The binder covered a patch of short helices and loops on a DUF3263 domain-containing protein from Rhodococcus, where aromatic rings, prolines and a valine lay among a few charged side chains.

Target sequence: MDSYDQALLDFALQWSAYGGGDYCIFTEFGIPPVTFYERVLGMVEKRFASGLDLPTKQHLQDHCLAKLSILQISMPTA

Starting nanobody (VHH): QVQLVESGGGLVQAGGSLRLSCAASGFTISSSLLAWYRQAPGKEREWVAAIQSDKSLTRYADSVKGRFTISRDNAKNTVYLQMNSLKPEDTAVYYCNVQIPITEPDMIWYWGQGTQVTVSA

Here is the predicted structure of the unmutated complex.
């Protein structure tokens, strides 16, 4: 896991208890929130050596899935 | 009612150019984070470009950097994607995405219906 990916993970951990910090993500990381949460979810689901215990991994997975569900409320419809 | 309508897609030869538009109605884009995503058949949706509400911060995926330019026209309530030096790999349905701050702490994202871009060799 490179330093950029570790920073994404650390930010998600830091802000998940406060609603996620979504307004800051683009400024901090140069990617939109949808892409941010997709990458964090991918890292949590893969076997990267992150040092996170299972409850923390499950918390992050749940957080990312909840955000991605909200971010897709307005999917294209007629 | 919030609506996003993409246009400007079509068939173009490699090396060609297209300009995509995304016209917004039911809200004003001036305070929104604006993004373009694309999805090719059988692939995951991929971020392409984004522009912050104050027009000073733009970012691009590495695969399009230097070839694509995102912009906005707040007076026309429209976001654009100028695509130059197109490659067959750019073939996809392109979606615009607009973030509208409604309430704290959550944002609501809006997606358009998509416009097809096909780049032939």
């Amino acid at each position: 896991m490179d330093s950029y990916d570790q920073a994404l993970l650390d930010f998600a951990l830091q802000w998940s208890a406060y609603g996620g910090g979504d307004y800051c993500i683009f400024t901090e990381f140069g990617i939109p929130p949808v892409t941010f949460y997709e990458r964090v979810l991918g890292m949590v689901e893969k076997r990267f050596a992150s040092g996170l215990d299972l409850p923390t991994k499950q918390h992050l997975q749940d957080h990312c899935l909840a955000k991605l569900s909200i971010l897709q409320i307005s999917m294209p419809t007629a | 009612q919030v609506q996003l309508v993409e246009s400007g897609g079509g068939l173009v030869q490699a090396g060609g150019s297209l300009r995509l538009s995304c016209a917004a109605s039911g809200f004003t884009i001036s305070s929104s984070l604006l993004a373009w995503y694309r999805q090719a058949p059988g692939k995951e949706r991929e971020w392409v470009a984004a522009i912050q509400s104050d027009k000073s911060l733009t970012r691009y995926a590495d695969s399009v950097k230097g070839r694509f330019t995102i912009s906005r026209d707040n007076a026309k309530n429209t976001v654009y994607l100028q695509m130059n030096s197109l490659k067959p790999e750019d073939t996809a349905v392109y979606y615009c995405n607009v973030q509208i701050p409604i309430t704290e702490p959550d944002m609501i994202w809006y997606w358009g219906q998509g416009t097809q871009v096909t780049v032939s060799a």

All structures and binding effects here were computed, not measured. Numbering ran sequentially along each chain, with no antibody scheme. Each round altered the reference, the best design so far, and its swaps were dropped unless the variant became the new reference.

In round 1, L33->I + A50->S + D106->L + Y110->Q was predicted to reduce affinity relative to the start. Neither design could be placed reliably on the target, so contacts offered no explanation.

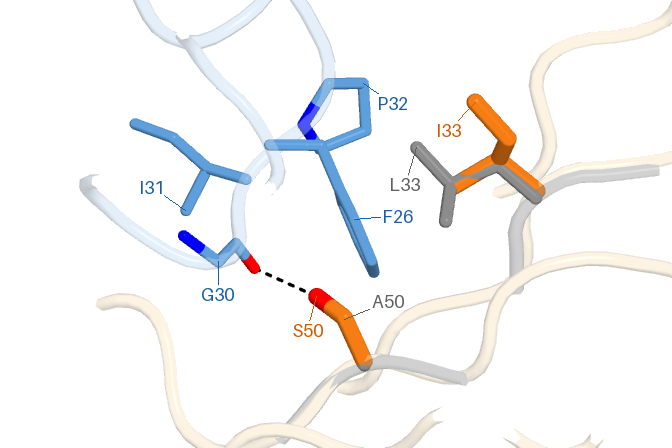
A50->S and L33->I near target F26, I31 and P32, with the old binder laid onto the new pose (old side chains gray, new orange, target blue). Each close-up shows one of several predicted models, with close polar atoms joined by dashes; only those that persist from model to model count as bonds in the text.

In round 2, K55->G + Q99->Y greatly improved predicted engagement and became the reference. The binder now had a defined pose, with Y99 in CDR3 against target P32, P33 and V34 and hydrogen-bonded to the V34 backbone. Aromatic rings pair well with prolines, making Y99 the likelier contributor, although G55, without a lasting contact, may have helped CDR2 bend.

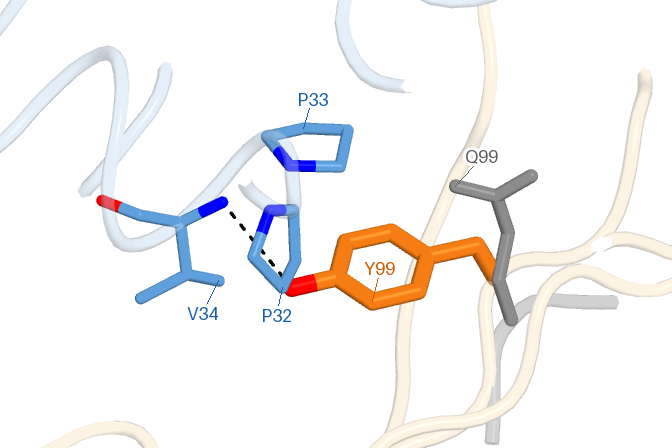
Q99->Y beside target P32, P33 and V34.

Round 3, A35->R + M107->I, seemed to hurt modelled binding badly, leaving no reliable pose. Binder A35 had rested on target P32, while M107 had lain against target D22 and Y23. Arginine may have crowded the proline, or branched isoleucine may have fitted worse than flexible methionine.

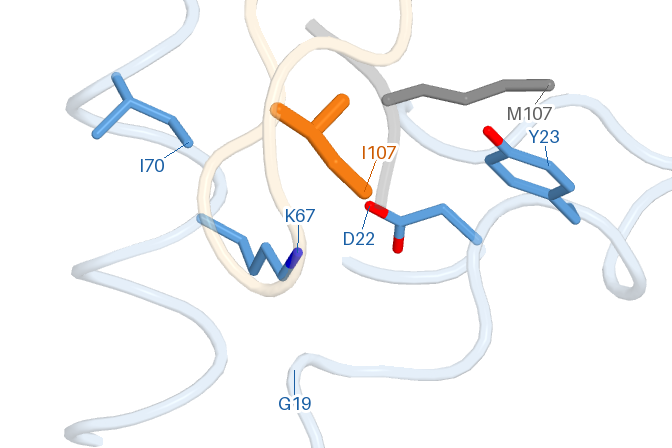
M107->I near target D22, Y23 and K67, with the variant laid onto the earlier pose.

When introduced in round 4, Y99->F + W109->M impaired predicted binding. F99 kept its packing but, lacking a hydroxyl, lost the bond to target V34. W109 had touched target P33, V34, Y37, K67 and L71, whereas methionine reached only V34 and L71. Binder A35, Y37 and P105 also lost interactions, and either swap could have been responsible.

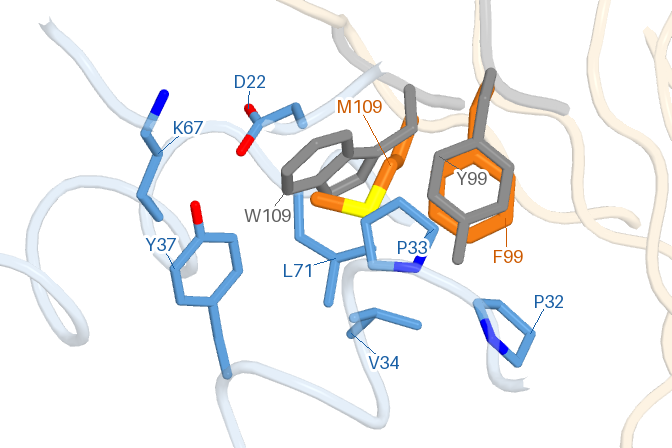
W109->M and Y99->F among target P33, V34, Y37, K67 and L71.

For round 5, D106->S + Y110->F, the computed verdict was beneficial, and the variant became the reference. D106 had formed a salt bridge with target K67 but sat near the like-charged target D22. Serine instead hydrogen-bonded to the target G19 backbone, and binder P105 gained contact with target G20. Relief of repulsion plausibly outweighed the lost bridge. Position 110 only grazed the target with either ring.

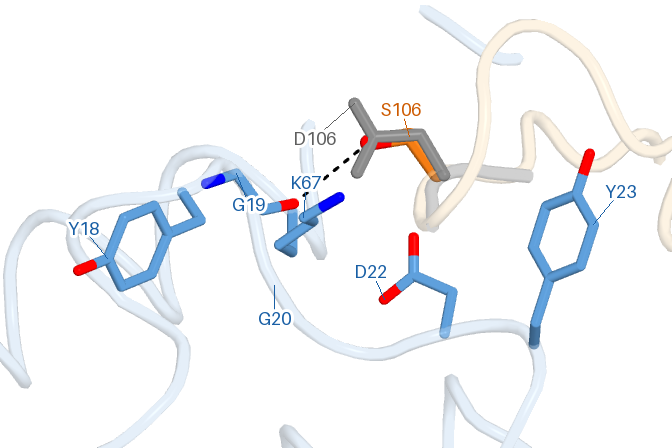
D106->S near target G19, D22 and K67.

In round 6, I102->F + P105->R was predicted to enhance affinity, giving a new reference. Proline had touched target W15, G20 and G21; arginine lay against W15 and Y18, whose rings can favor a flat cationic group, and kept the backbone bond to D22. Target Y23, only brushed by I102, now bonded to the backbones of binder F102, T103 and S106. This arrangement apparently offset Y23's lost contacts with binder positions 104 and 105, and the loss of S106's bond to target G19.

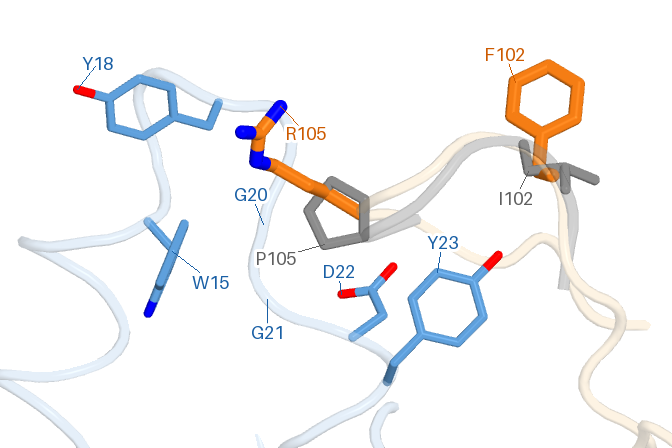
P105->R and I102->F near target W15, Y18, D22 and Y23.

Round 7, L33->S + A35->V, sharply reduced predicted engagement, and the pose became uncertain. L33 had covered target F26, P32 and P33, with A35 also on P32. Serine probably removed useful nonpolar surface, while valine may have been too bulky.

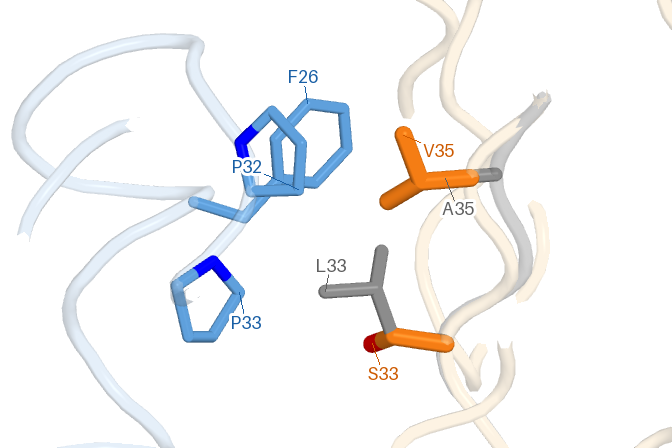
L33->S and A35->V near target F26, P32 and P33, with the variant laid onto the earlier pose.

Round 8, L57->I + Y99->I, looked very damaging to modelled binding, and no dependable pose emerged. L57 had leaned on target F26. Losing Y99's ring and hydrogen bond at target P32 to V34 seemed the greater change, but it was not tested alone.

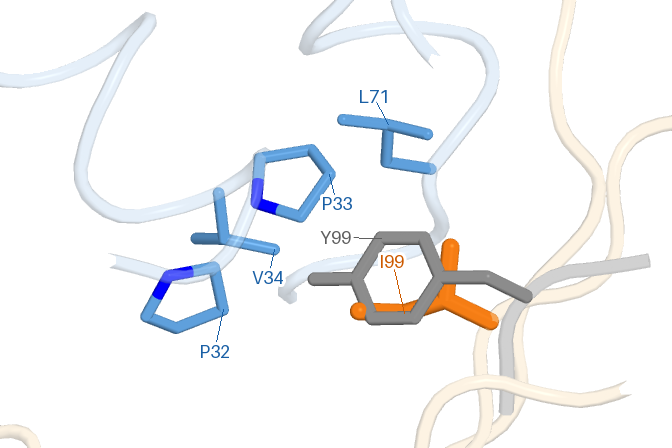
Y99->I beside target P32, P33 and V34.

Introduced in round 9, T58->I + E104->K + R105->H + W109->F improved predicted binding and became the reference. H105 preserved arginine's contacts with target W15, Y18 and D22. F109 kept tryptophan's packing on target P33, V34, Y37 and K67 and traded L71 for D22, suggesting that a smaller ring fitted well. Positions 58 and 104 stayed marginal, and no single swap could be credited.

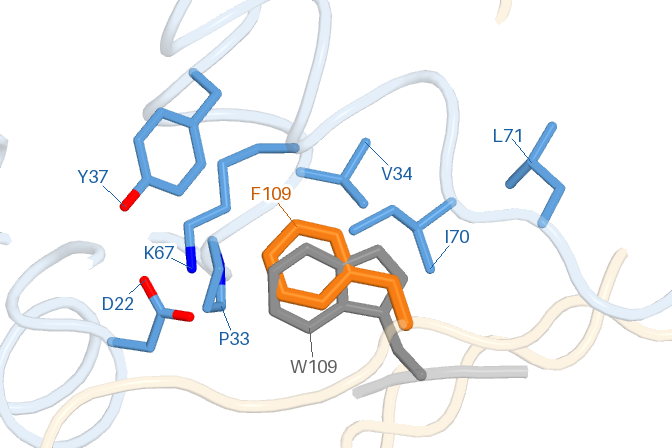
W109->F among target D22, P33, V34, Y37, K67 and L71.

The computed verdict on round 10, Y99->L + H105->Q + I108->H + F110->S, was strongly detrimental, with the pose unresolved. Since I108 and F110 had made little or no contact, the likelier costs were the rings of Y99, on the target prolines, and H105, on target W15 and Y18.

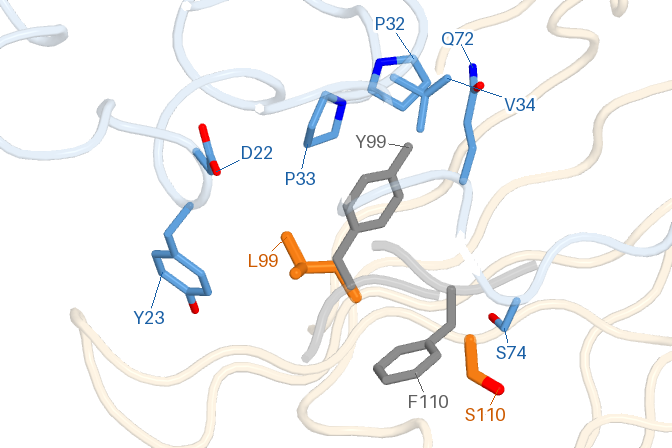
Y99->L and F110->S with target P32, P33, V34 and S74.

In round 11, L33->F + P101->V + S106->F + I108->V was predicted to reduce affinity steeply, and the binder had no clear placement. L33 had touched target F26 and P33, while P101 and S106 had engaged target Y23. The added rings may have clashed, and removing proline may have loosened CDR3.

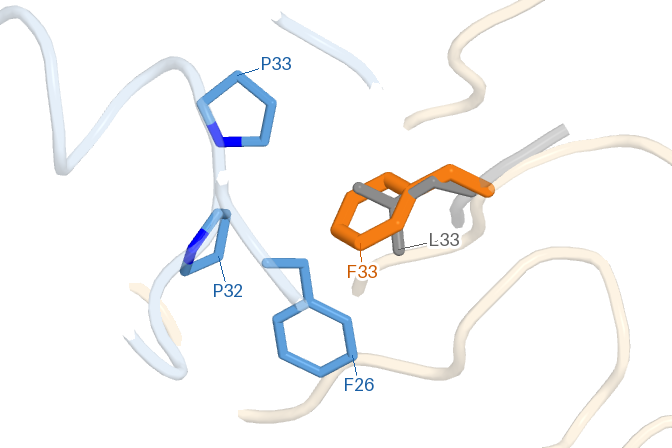
L33->F beside target F26, P32 and P33.

Round 12, L57->P + S106->K + F109->I + F110->V, left predicted engagement far weaker. P57 still met target F26, and K106 kept the backbone bond to target Y23, but binder Q52 lost its bond to target T27. I109 reached only target L71, so giving up phenylalanine's broad contact was a plausible cost.

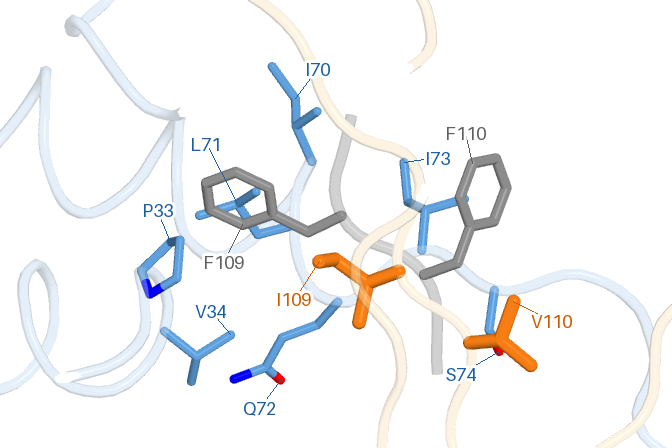
F109->I and F110->V near target P33, V34, L71 and S74.

Round 13, L33->F + Y99->T, appeared to hurt modelled binding severely and gave no trustworthy pose. Both original residues had met target P33. Threonine was probably too short to replace tyrosine, and phenylalanine possibly too large to replace leucine.

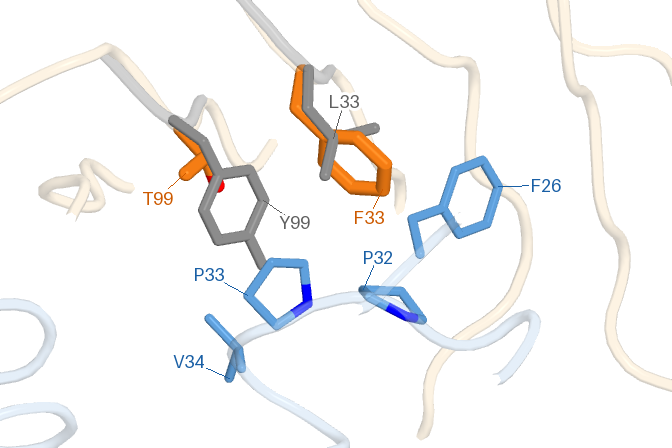
L33->F and Y99->T near target F26, P32, P33 and V34.

When made in round 14, Y99->E + S106->N greatly impaired predicted binding. E99 retained only target P33, its charge presumably ill suited to that nonpolar patch. N106 bonded to target K67 instead of Y23, and binder L33, A35 and F102 also lost contacts.

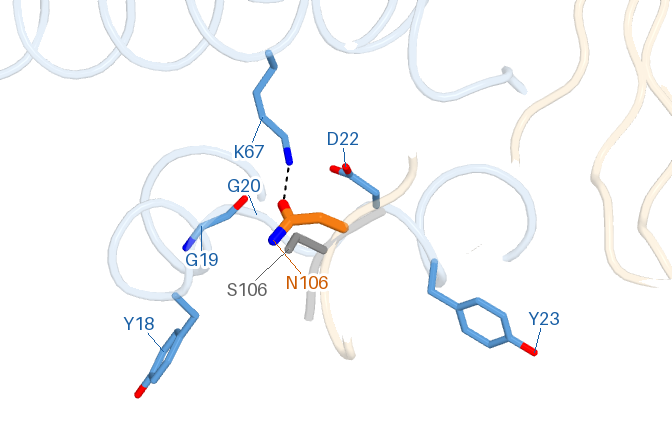
S106->N near target D22, Y23 and K67.

For round 15, T103->D + F109->Y, the computed verdict was detrimental. D103 kept the backbone bond to target Y23. Y109 gained bonds to target D22 and S74 and contact with L71, but left Y37 and K67. With further contacts gained elsewhere, the interface did not readily explain the decline.

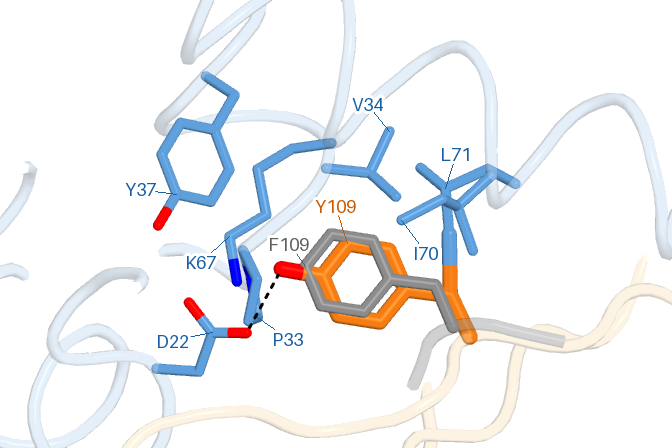
F109->Y among target D22, V34, Y37, K67 and L71.

In round 16, T103->I + S106->K was predicted to reduce affinity substantially. Both positions lost their backbone bonds to target Y23. Binder H105 also left target W15, and F109 left target D22 and Y37, suggesting a shift of CDR3 that a new bond from binder W111 to target L71 could not offset.

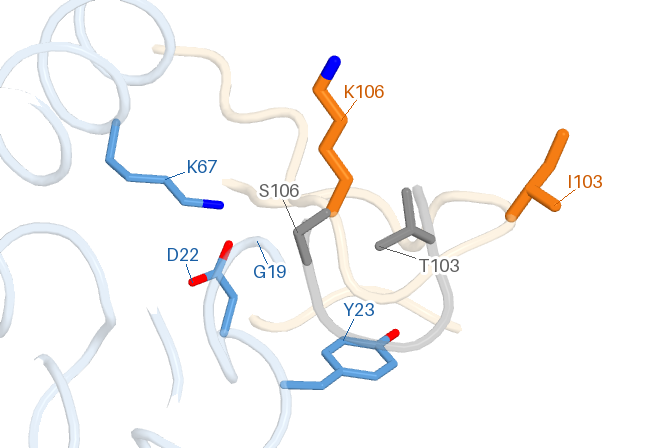
S106->K and T103->I near target D22, Y23 and K67.

The round 9 design was the best overall, with far better predicted binding than the start. It carried K55->G + T58->I + Q99->Y + I102->F + E104->K + P105->H + D106->S + W109->F + Y110->F.

Final sequence: QVQLVESGGGLVQAGGSLRLSCAASGFTISSSLLAWYRQAPGKEREWVAAIQSDGSLIRYADSVKGRFTISRDNAKNTVYLQMNSLKPEDTAVYYCNVYIPFTKHSMIFFWGQGTQVTVSA

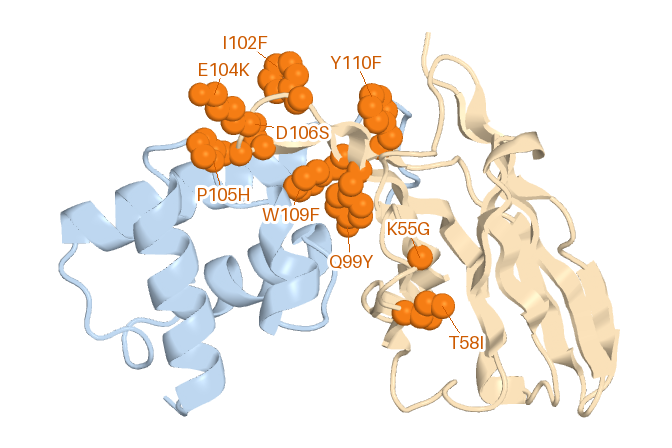
The whole final complex, with the target pale blue, the binder pale orange and side chains differing from the start as orange spheres.

The predictions favored a binder that enclosed target P32, P33 and V34, using tyrosine at 99 for packing and a backbone bond, phenylalanine at 109, leucine at 33 and a small alanine at 35. Binder framework residues Y37, W47 and W111 surrounded that patch, and R45 paired with target E38. In CDR2, A50, Q52, L57 and R59 covered target F26. The favored CDR3 offered its backbone to target D22 and Y23, with P101 and M107 packing alongside, a small neutral serine at 106, and histidine or arginine at 105 against target W15 and Y18.

Because swaps always came in groups, single-position lessons remained inferences. The predictions disfavored variants that replaced Y99 or L33, enlarged A35 or S106, or removed the ring at 109, and extra hydrogen bonds alone did not guarantee better predicted binding.